Substitutions in a minibinder against a DUF433 domain-containing protein

The target was a DUF433 domain-containing protein from Xenococcus sp. PCC 7305.

Target sequence: MFSTIKLEDYFDFYSANDIRLKGHRVGIENILDYYLEGYTPEEINGNLPSLSLEEIHATITYYLHNRPQIDTYLADLTEDREQRYQEFYVNPPAIVRKLQAEMARRVTKKR

Starting binder sequence: DDLIDELKNEIIDLLKALFKGDVKPEDIERIARMLAEAYIKYDKLKDDSEEIKEFEFLLKEAESIYRKLR

This is the structural model for those sequences.
């Protein structure tokens, strides 16, 4: 008999807004953001090389089985990122300030 | 920590590459490798400091820009 695995065994459920692959810092949203823009599992693996194709497929399967709940999960994360983006706008860290200066030079450099 | 400093520098270089203008097809492949290398290092971190949360935010922004270049 081959081993049996529950699909949930691929993930750690830290909170309602924090679902990660077991053993990784990478959240399911990292994979699903690629998937929803049309990337193949192989292309996703190229951009997230610490993950296996098995883990990537498990995440896509988990999404397809739980689509309404995970759509809500992804929307909640997007709202959280929007809030964090506004905080960065008010008080940008040094790394962001350097980038903003670079972007300003590029706009004025056109000829 | 050496890993954190390395990741910080890779994120800076990645963002500069994305915002240099005139991103060419060969640049897209280089940016993809830079992004992958940064995520390898990010995935190895065991720290959850505010600095690491800033790196995560910036990596996800860079990744979002990269996906639109495809």
């Amino acid at each position: 008999m081959f081993s049996t695995i529950k699909l949930e065994d691929y993930f750690d459920f830290y909170s309602a807004n924090d679902i990660r692959l077991k053993g990784h810092r990478v959240g399911i949203e990292n994979i699903l953001d690629y998937y929803l823009e049309g990337y193949t599992p192989e292309e996703i693996n190229g951009n997230l090389p610490s993950l296996s194709l098995e883990e990537i497929h498990a995440t896509i399967t988990y999404y397809l089985h739980n689509r309404p709940q995970i759509d809500t999960y992804l929307a909640d994360l997007t709202e959280d990122r929007e809030q964090r983006y506004q905080e960065f706008y008010v008080n940008p860290p040094a790394i962001v300030r350097k980038l903003q200066a670079e972007m300003a030079r590029r706009v004025t450099k056109k000829r | 920590d050496d890993l954190i400093d390395e990741l910080k520098n890779e994120i800076i270089d990645l963002l500069k590459a994305l915002f240099k203008g005139d991103v060419k097809p060969e640049d897209i492949e280089r940016i993809a490798r830079m992004l992958a290398e940064a995520y390898i290092k990010y995935d190895k971190l065991k720290d959850d400091s505010e600095e690491i949360k800033e790196f995560e935010f910036l990596l996800k922004e860079a990744e979002s820009i990269y996906r639109k270049l495809r």

All structures and outcomes described here came from prediction rather than measurement.

The first mutant, L35→F/E54→K/E61→L, was computed to be strongly unfavorable against the starting design, which remained the incumbent. On binder helix 3, E54 had rested against target P93 and E61 had formed a salt bridge with target R81, while L35 on helix 2 had grazed target Y34. The mutant could not be placed reliably on the target. Removing acids and adding a lysine near target arginines may have spoiled the charge match.

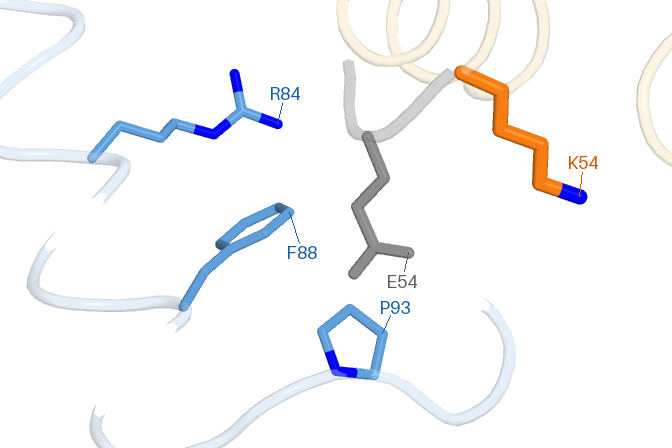
Binder E54→K overlaid on the incumbent's pose, with the old side chain gray, the new one orange, and target R84, F88 and P93 blue. These views use one predicted model apiece and draw its polar contacts as dashes; some don't hold up in repeat predictions, and the text doesn't count them.

With D47→S/Y66→D/R70→F, predicted binding was greatly reduced, and no dependable pose emerged. The binder's terminal R70 had lain against target Y39 and paired with target E43, and binder Y66 had sat loosely nearby. Losing that arginine while adding an aspartate plausibly suited this acidic region poorly. Binder D47, in the loop before helix 3, had held target R25 through a backbone hydrogen bond, which serine could in principle preserve.

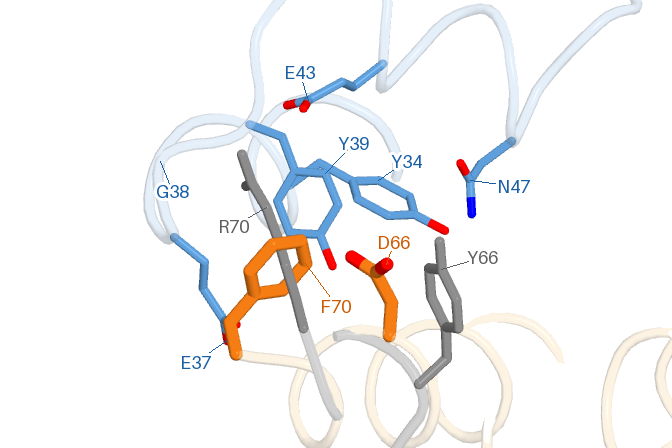
Binder R70→F and Y66→D overlaid on the incumbent's pose, near target Y34, E37, Y39, E43 and N47.

Predicted affinity was higher for L35→N/L45→I, which became the incumbent. Where binder L35 had only brushed target Y34, asparagine made a hydrogen bond, its amide being a natural partner for a tyrosine hydroxyl. In the binder loop, I45 kept the backbone hydrogen bond to target R25 but gave up leucine's packing there. The new polar contact seemed the likelier source of the gain, although neither substitution was tested alone.

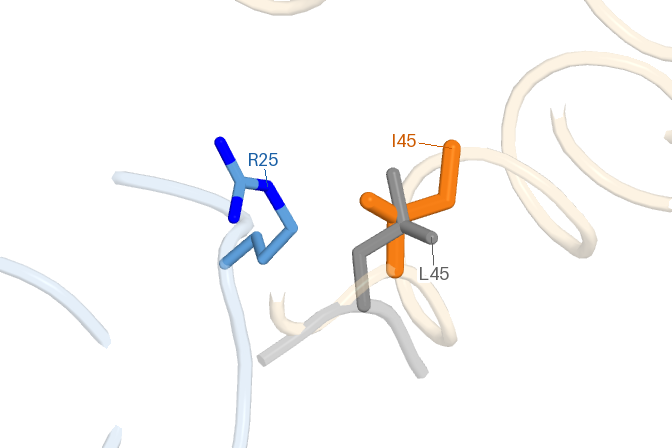
Binder L45→I beside target R25.

On helix 1, K8→L/I12→V gave much lower predicted affinity. Binder K8 and I12 had leaned on target I95, with I12 also reaching target K98. In the mutant, L8 found no consistent partner and the shorter V12 met target L99 instead, while binder L58 lost target V96. These positions appeared to need adequate reach toward the target helix, which hydrophobicity alone did not supply.

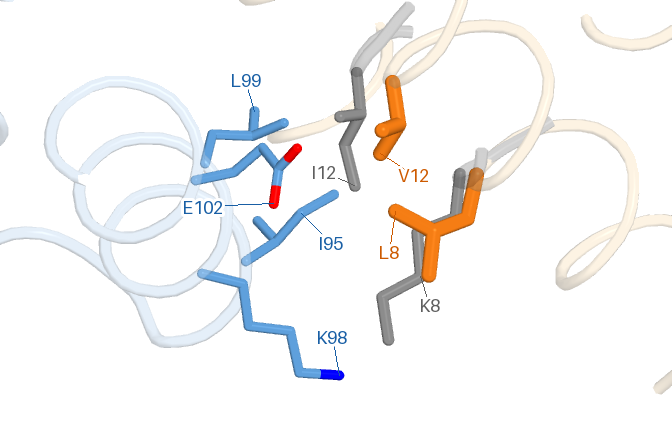
Binder I12→V and K8→L facing target I95, K98, L99 and E102.

Y39→W/F55→L/E63→A greatly improved predicted binding and was carried forward as the incumbent. On binder helix 2, W39 exchanged tyrosine's hydrogen bond to target N30 for packing against it and retained target L48. On helix 3, L55 eased away from target I95, and A63 gave up glutamate's hydrogen bond and close contact with target Y34. Binder K60 gained packing with target E29, as did binder K20 with target R106. Smaller side chains may have let helix 3 settle better, and removing E63 may have relieved repulsion from nearby target acids, but the contributions could not be separated.

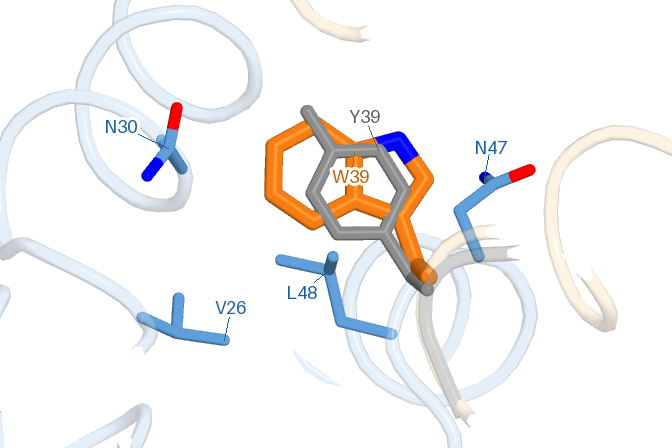
Binder Y39→W among target V26, N30, N47 and L48.

The mutant K20→F/Y42→Q/D48→N was computed to be highly unfavorable and had no credible bound arrangement. In the incumbent, binder Y42 had lain against target R25 while binder D48 formed a salt bridge with it. An aromatic ring and a carboxylate both suit arginine, so removing them together probably mattered. Binder K20 had contacted target R106, and the effect of phenylalanine there was unresolved.

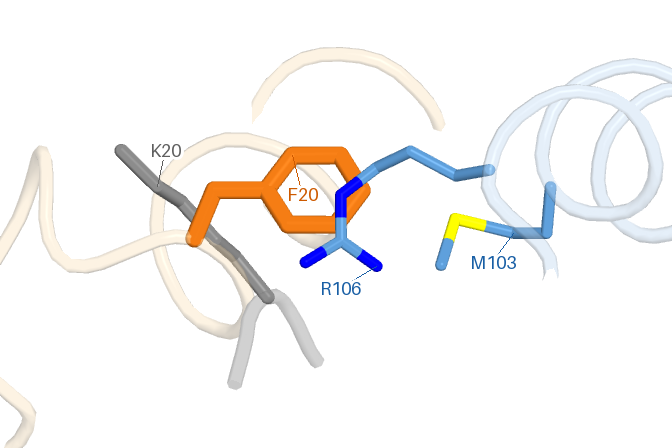
Binder K20→F overlaid on the incumbent's pose, beside target M103 and R106.

Predicted binding was reduced by I45→V/L55→F/L58→I. Binder V45 preserved the backbone bond to target R25, and the restored F55 again pressed on target I95. Binder L58, however, had nestled against target I95 and V96, which I58 only skimmed. Isoleucine branches closer to the backbone and may have fitted this hydrophobic patch less well, though the return of bulk at position 55 could also have contributed.

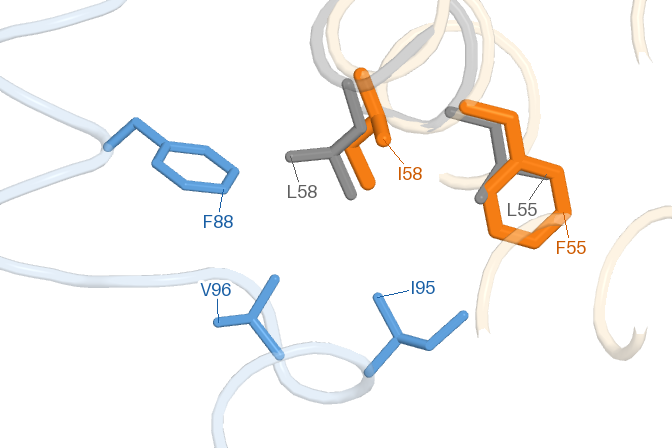
Binder L58→I and L55→F near target F88, I95 and V96.

K20→W/I40→V left predicted binding essentially unchanged, so the incumbent stayed. Following binder helix 1, tryptophan kept lysine's contact with target R106 and extended to target M103. On helix 2, valine met target P49 as isoleucine had. Binder K16 lost its packing against target E102, so the added aromatic surface may simply have traded one peripheral contact for another.

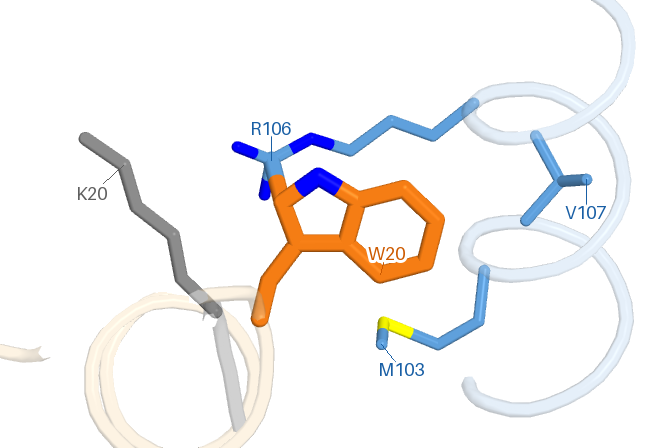
Binder K20→W beside target M103, R106 and V107.

For D47→N/Y66→F, predicted affinity was about the same, and neither substitution was kept. The backbone bond from binder position 47 to target R25 survived the loss of charge. Binder Y66 had packed against target N47 and hydrogen-bonded to it, whereas phenylalanine, lacking the hydroxyl, made only glancing contact. That hydrogen bond therefore seemed to contribute little.

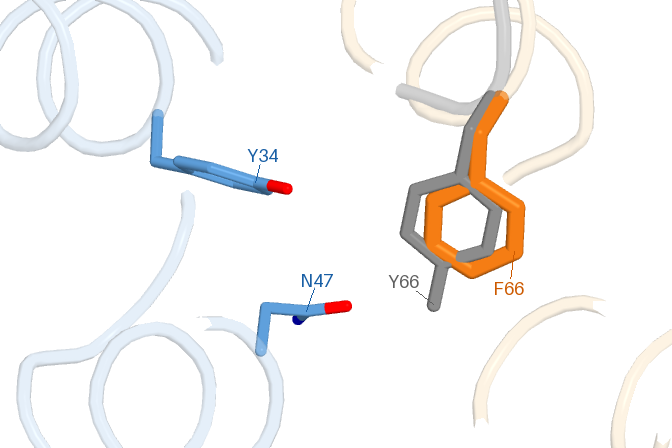
Binder Y66→F near target Y34 and N47.

D43→I/K46→R/K60→Y sharply reduced predicted binding, leaving no trustworthy model of the complex. Binder D43, at the end of helix 2, had hydrogen-bonded to target H24, S50 and the backbone of R25, a network that an isoleucine side chain cannot make. Binder K60 had paired with target E29, while binder K46 had scarcely reached target R25. Loss of the aspartate was an attractive explanation, but the aromatic ring at position 60 could have shared the blame.

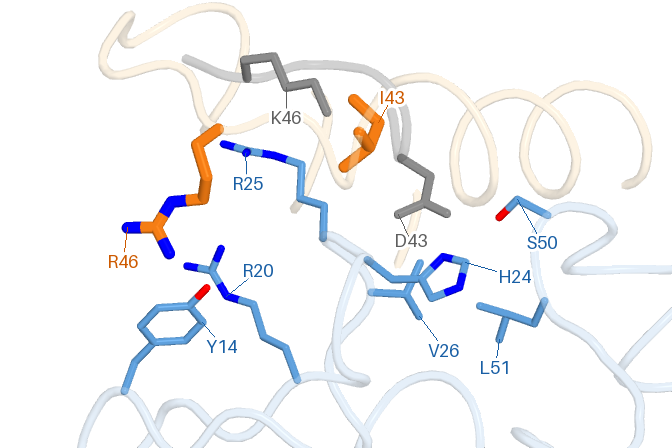
Binder D43→I and K46→R overlaid on the incumbent's pose, near target R20, H24, R25, V26 and S50.

The pair L15→R/D47→E was computed to be roughly neutral and was not adopted. Arginine on binder helix 1 still lay against target L99, presumably using its aliphatic stem in place of leucine. Binder E47 maintained the backbone bond to target R25, again suggesting that this contact depended little on the side chain.

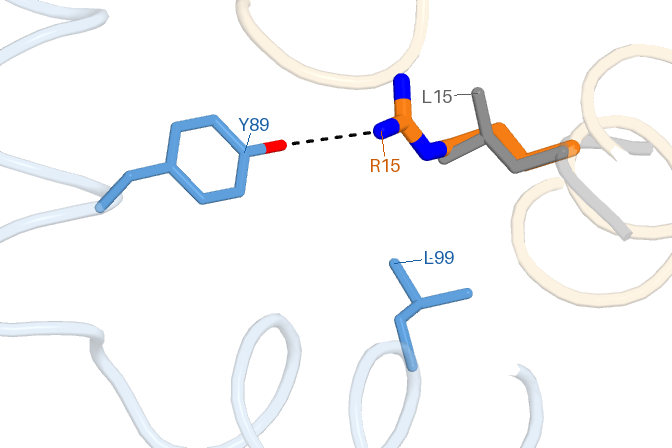
Binder L15→R near target Y89 and L99.

Predicted affinity was far lower with N9→A/L58→A/R67→K, and the binder's placement became uncertain. Binder R67 had packed among target D33, Y34, E37 and Y39 and formed salt bridges with the acids, an arrangement that lysine's smaller charged group might struggle to reproduce. Alanine at binder position 58 also removed most of the side chain that had covered target I95 and V96. Either loss seemed more consequential than that of binder N9, which had hardly met target K98.

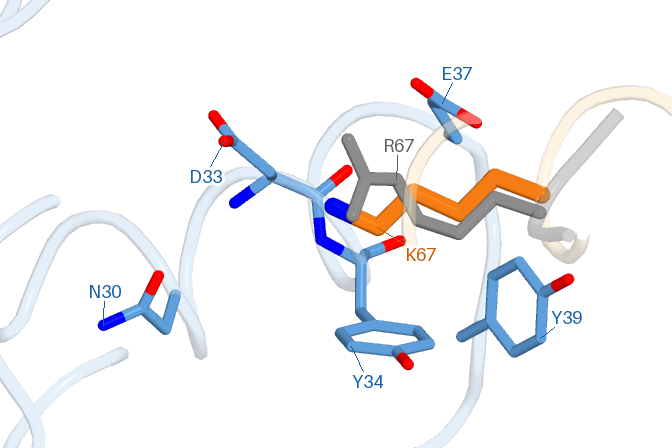
Binder R67→K overlaid on the incumbent's pose, among target N30, D33, Y34, E37 and Y39.

On helix 3, E54→R/K60→W was computed to be unfavorable. Binder R54 retained target F88 but lost P93. Binder W60 still touched target R81 and gained a hydrogen bond to target D33, but gave up the salt bridge to target E29. Binder helix 1 also shed packing against target I95, K98 and E102, suggesting that the larger side chains disturbed the fit beyond their own sites.

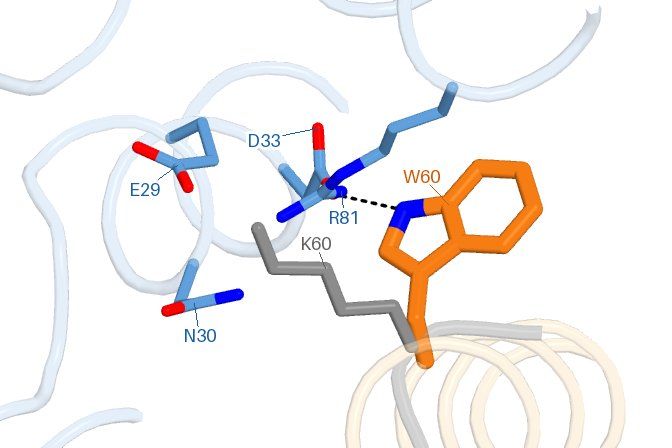
Binder K60→W among target E29, N30, D33 and R81.

With L15→A/A63→L, predicted binding was greatly reduced. Binder A15 still reached target L99, and binder L63 sat more firmly against target Y34 than alanine had. Yet its helical neighbors K60 and R67 lost their packing with target E29 and D33, respectively. Leucine may have propped helix 3 away from these acids, although the smaller hydrophobic surface at position 15 was another possible cost.

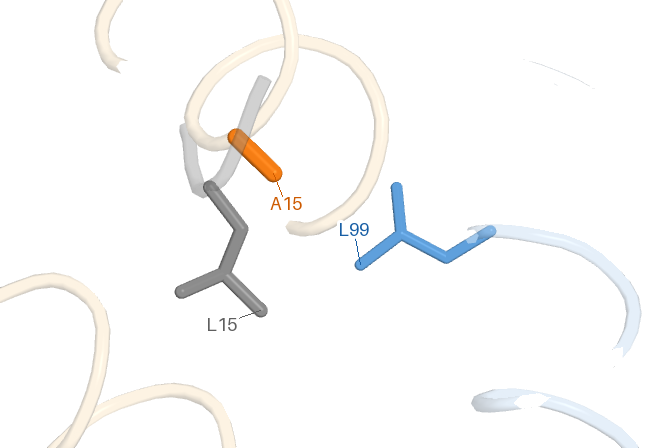
Binder L15→A opposite target L99.

K8→I/D48→F/A63→I gave much lower predicted affinity and no convincing pose. The substitutions replaced the binder lysine that had rested on target I95, removed the acid paired with target R25, and put a branched side chain where alanine had just reached target Y34. Each resembled a change in an earlier unfavorable mutant, so none could be singled out.

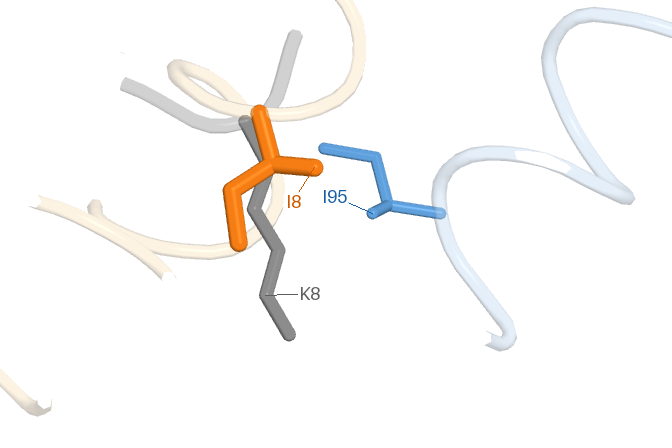
Binder K8→I overlaid on the incumbent's pose, beside target I95.

The combination K20→D/D48→W/R70→K lowered predicted affinity. Binder W48 lay against target R20 instead of pairing with target R25, and binder D20 largely withdrew from target R106. Binder K70 preserved the contacts with target Y39 and E43 but lost the hydrogen bond to the backbone of target G38. The salt bridge from binder K16 to target E102 also disappeared. New polar contacts from binder Y42 and E56 to target R20 apparently did not compensate.

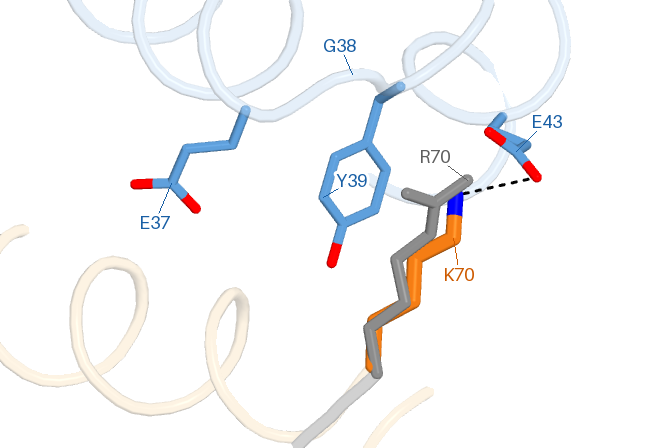
Binder R70→K near target E37, G38, Y39 and E43.

Predicted binding was practically unchanged by D47→E/R70→Q, and the incumbent was retained. Binder E47 again kept the backbone bond to target R25. Binder Q70 stayed against target Y39 but no longer bonded to target G38 or E43. Those terminal interactions were either dispensable or offset by new ones, from binder D48 to target R20 and from binder L58 to target F88.

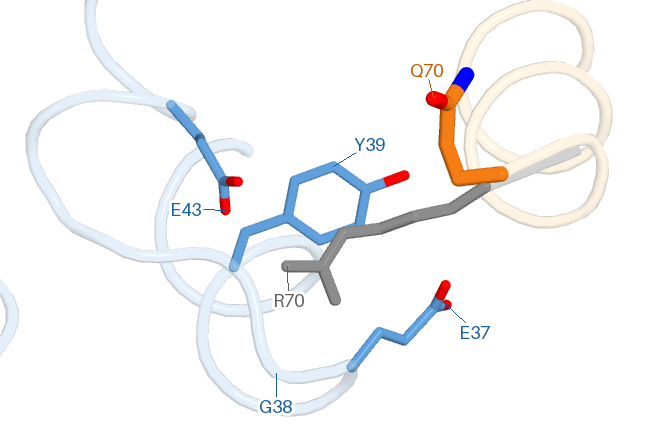
Binder R70→Q near target E37, G38, Y39 and E43.

W39→Y/K60→N was computed to be about neutral and was not carried forward. The restored binder tyrosine kept target L48 but lost tryptophan's packing with target N30, which now hydrogen-bonded to binder N60. Removing the lysine sacrificed the salt bridge to target E29 but also took a positive charge away from target R81, and these effects may have balanced. Neither W39 nor K60 appeared indispensable, at least when they were replaced together.

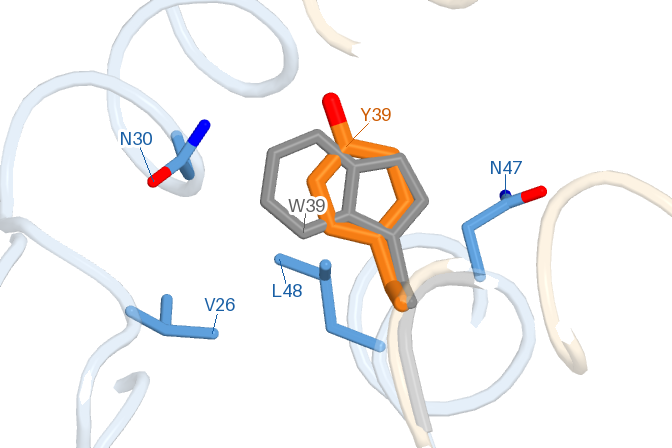
Binder W39→Y among target V26, N30, N47 and L48.

The best design overall was thus the fifth mutant, carrying L35→N/Y39→W/L45→I/F55→L/E63→A relative to the start. Its predicted binding was greatly improved, and its interface was modelled with confidence.

Final binder sequence: DDLIDELKNEIIDLLKALFKGDVKPEDIERIARMNAEAWIKYDKIKDDSEEIKELEFLLKEAASIYRKLR

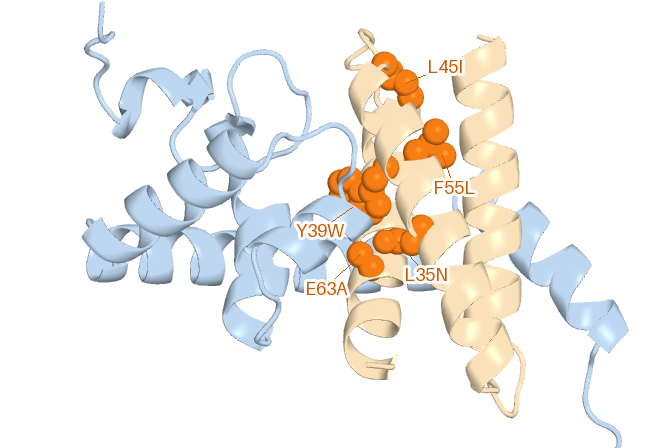
The final complex, with the target pale blue, the binder pale orange, and side chains that differ from the start as orange spheres.

Since substitutions always came in groups, the preferences of single positions remained inferences. Around target H24, R25 and S50, the predictions favored a binder with a hydrogen-bonding aspartate at 43, an aromatic ring at 42 and an acid at 48. Along target I95, V96 and L99, they favored leucine at binder position 58 and side chains with long aliphatic portions at 8, 12 and 15. Binder F57, never varied, lay among target R81, R84, Y85 and F88, with binder E54 and E61 supplying acids nearby.

Against the target surface from E29 to L48, the predictions favored a binder with an amide at 35, an aromatic ring at 39, lysine or asparagine at 60, alanine at 63 and arginine at 67. Binder positions 20, 40, 47, 66 and 70 each tolerated some change. The changes to avoid, by these predictions, were removing the acids at 43, 48, 54 or 61, shortening or reshaping L58, and adding bulk at 55, 60 or 63 along helix 3.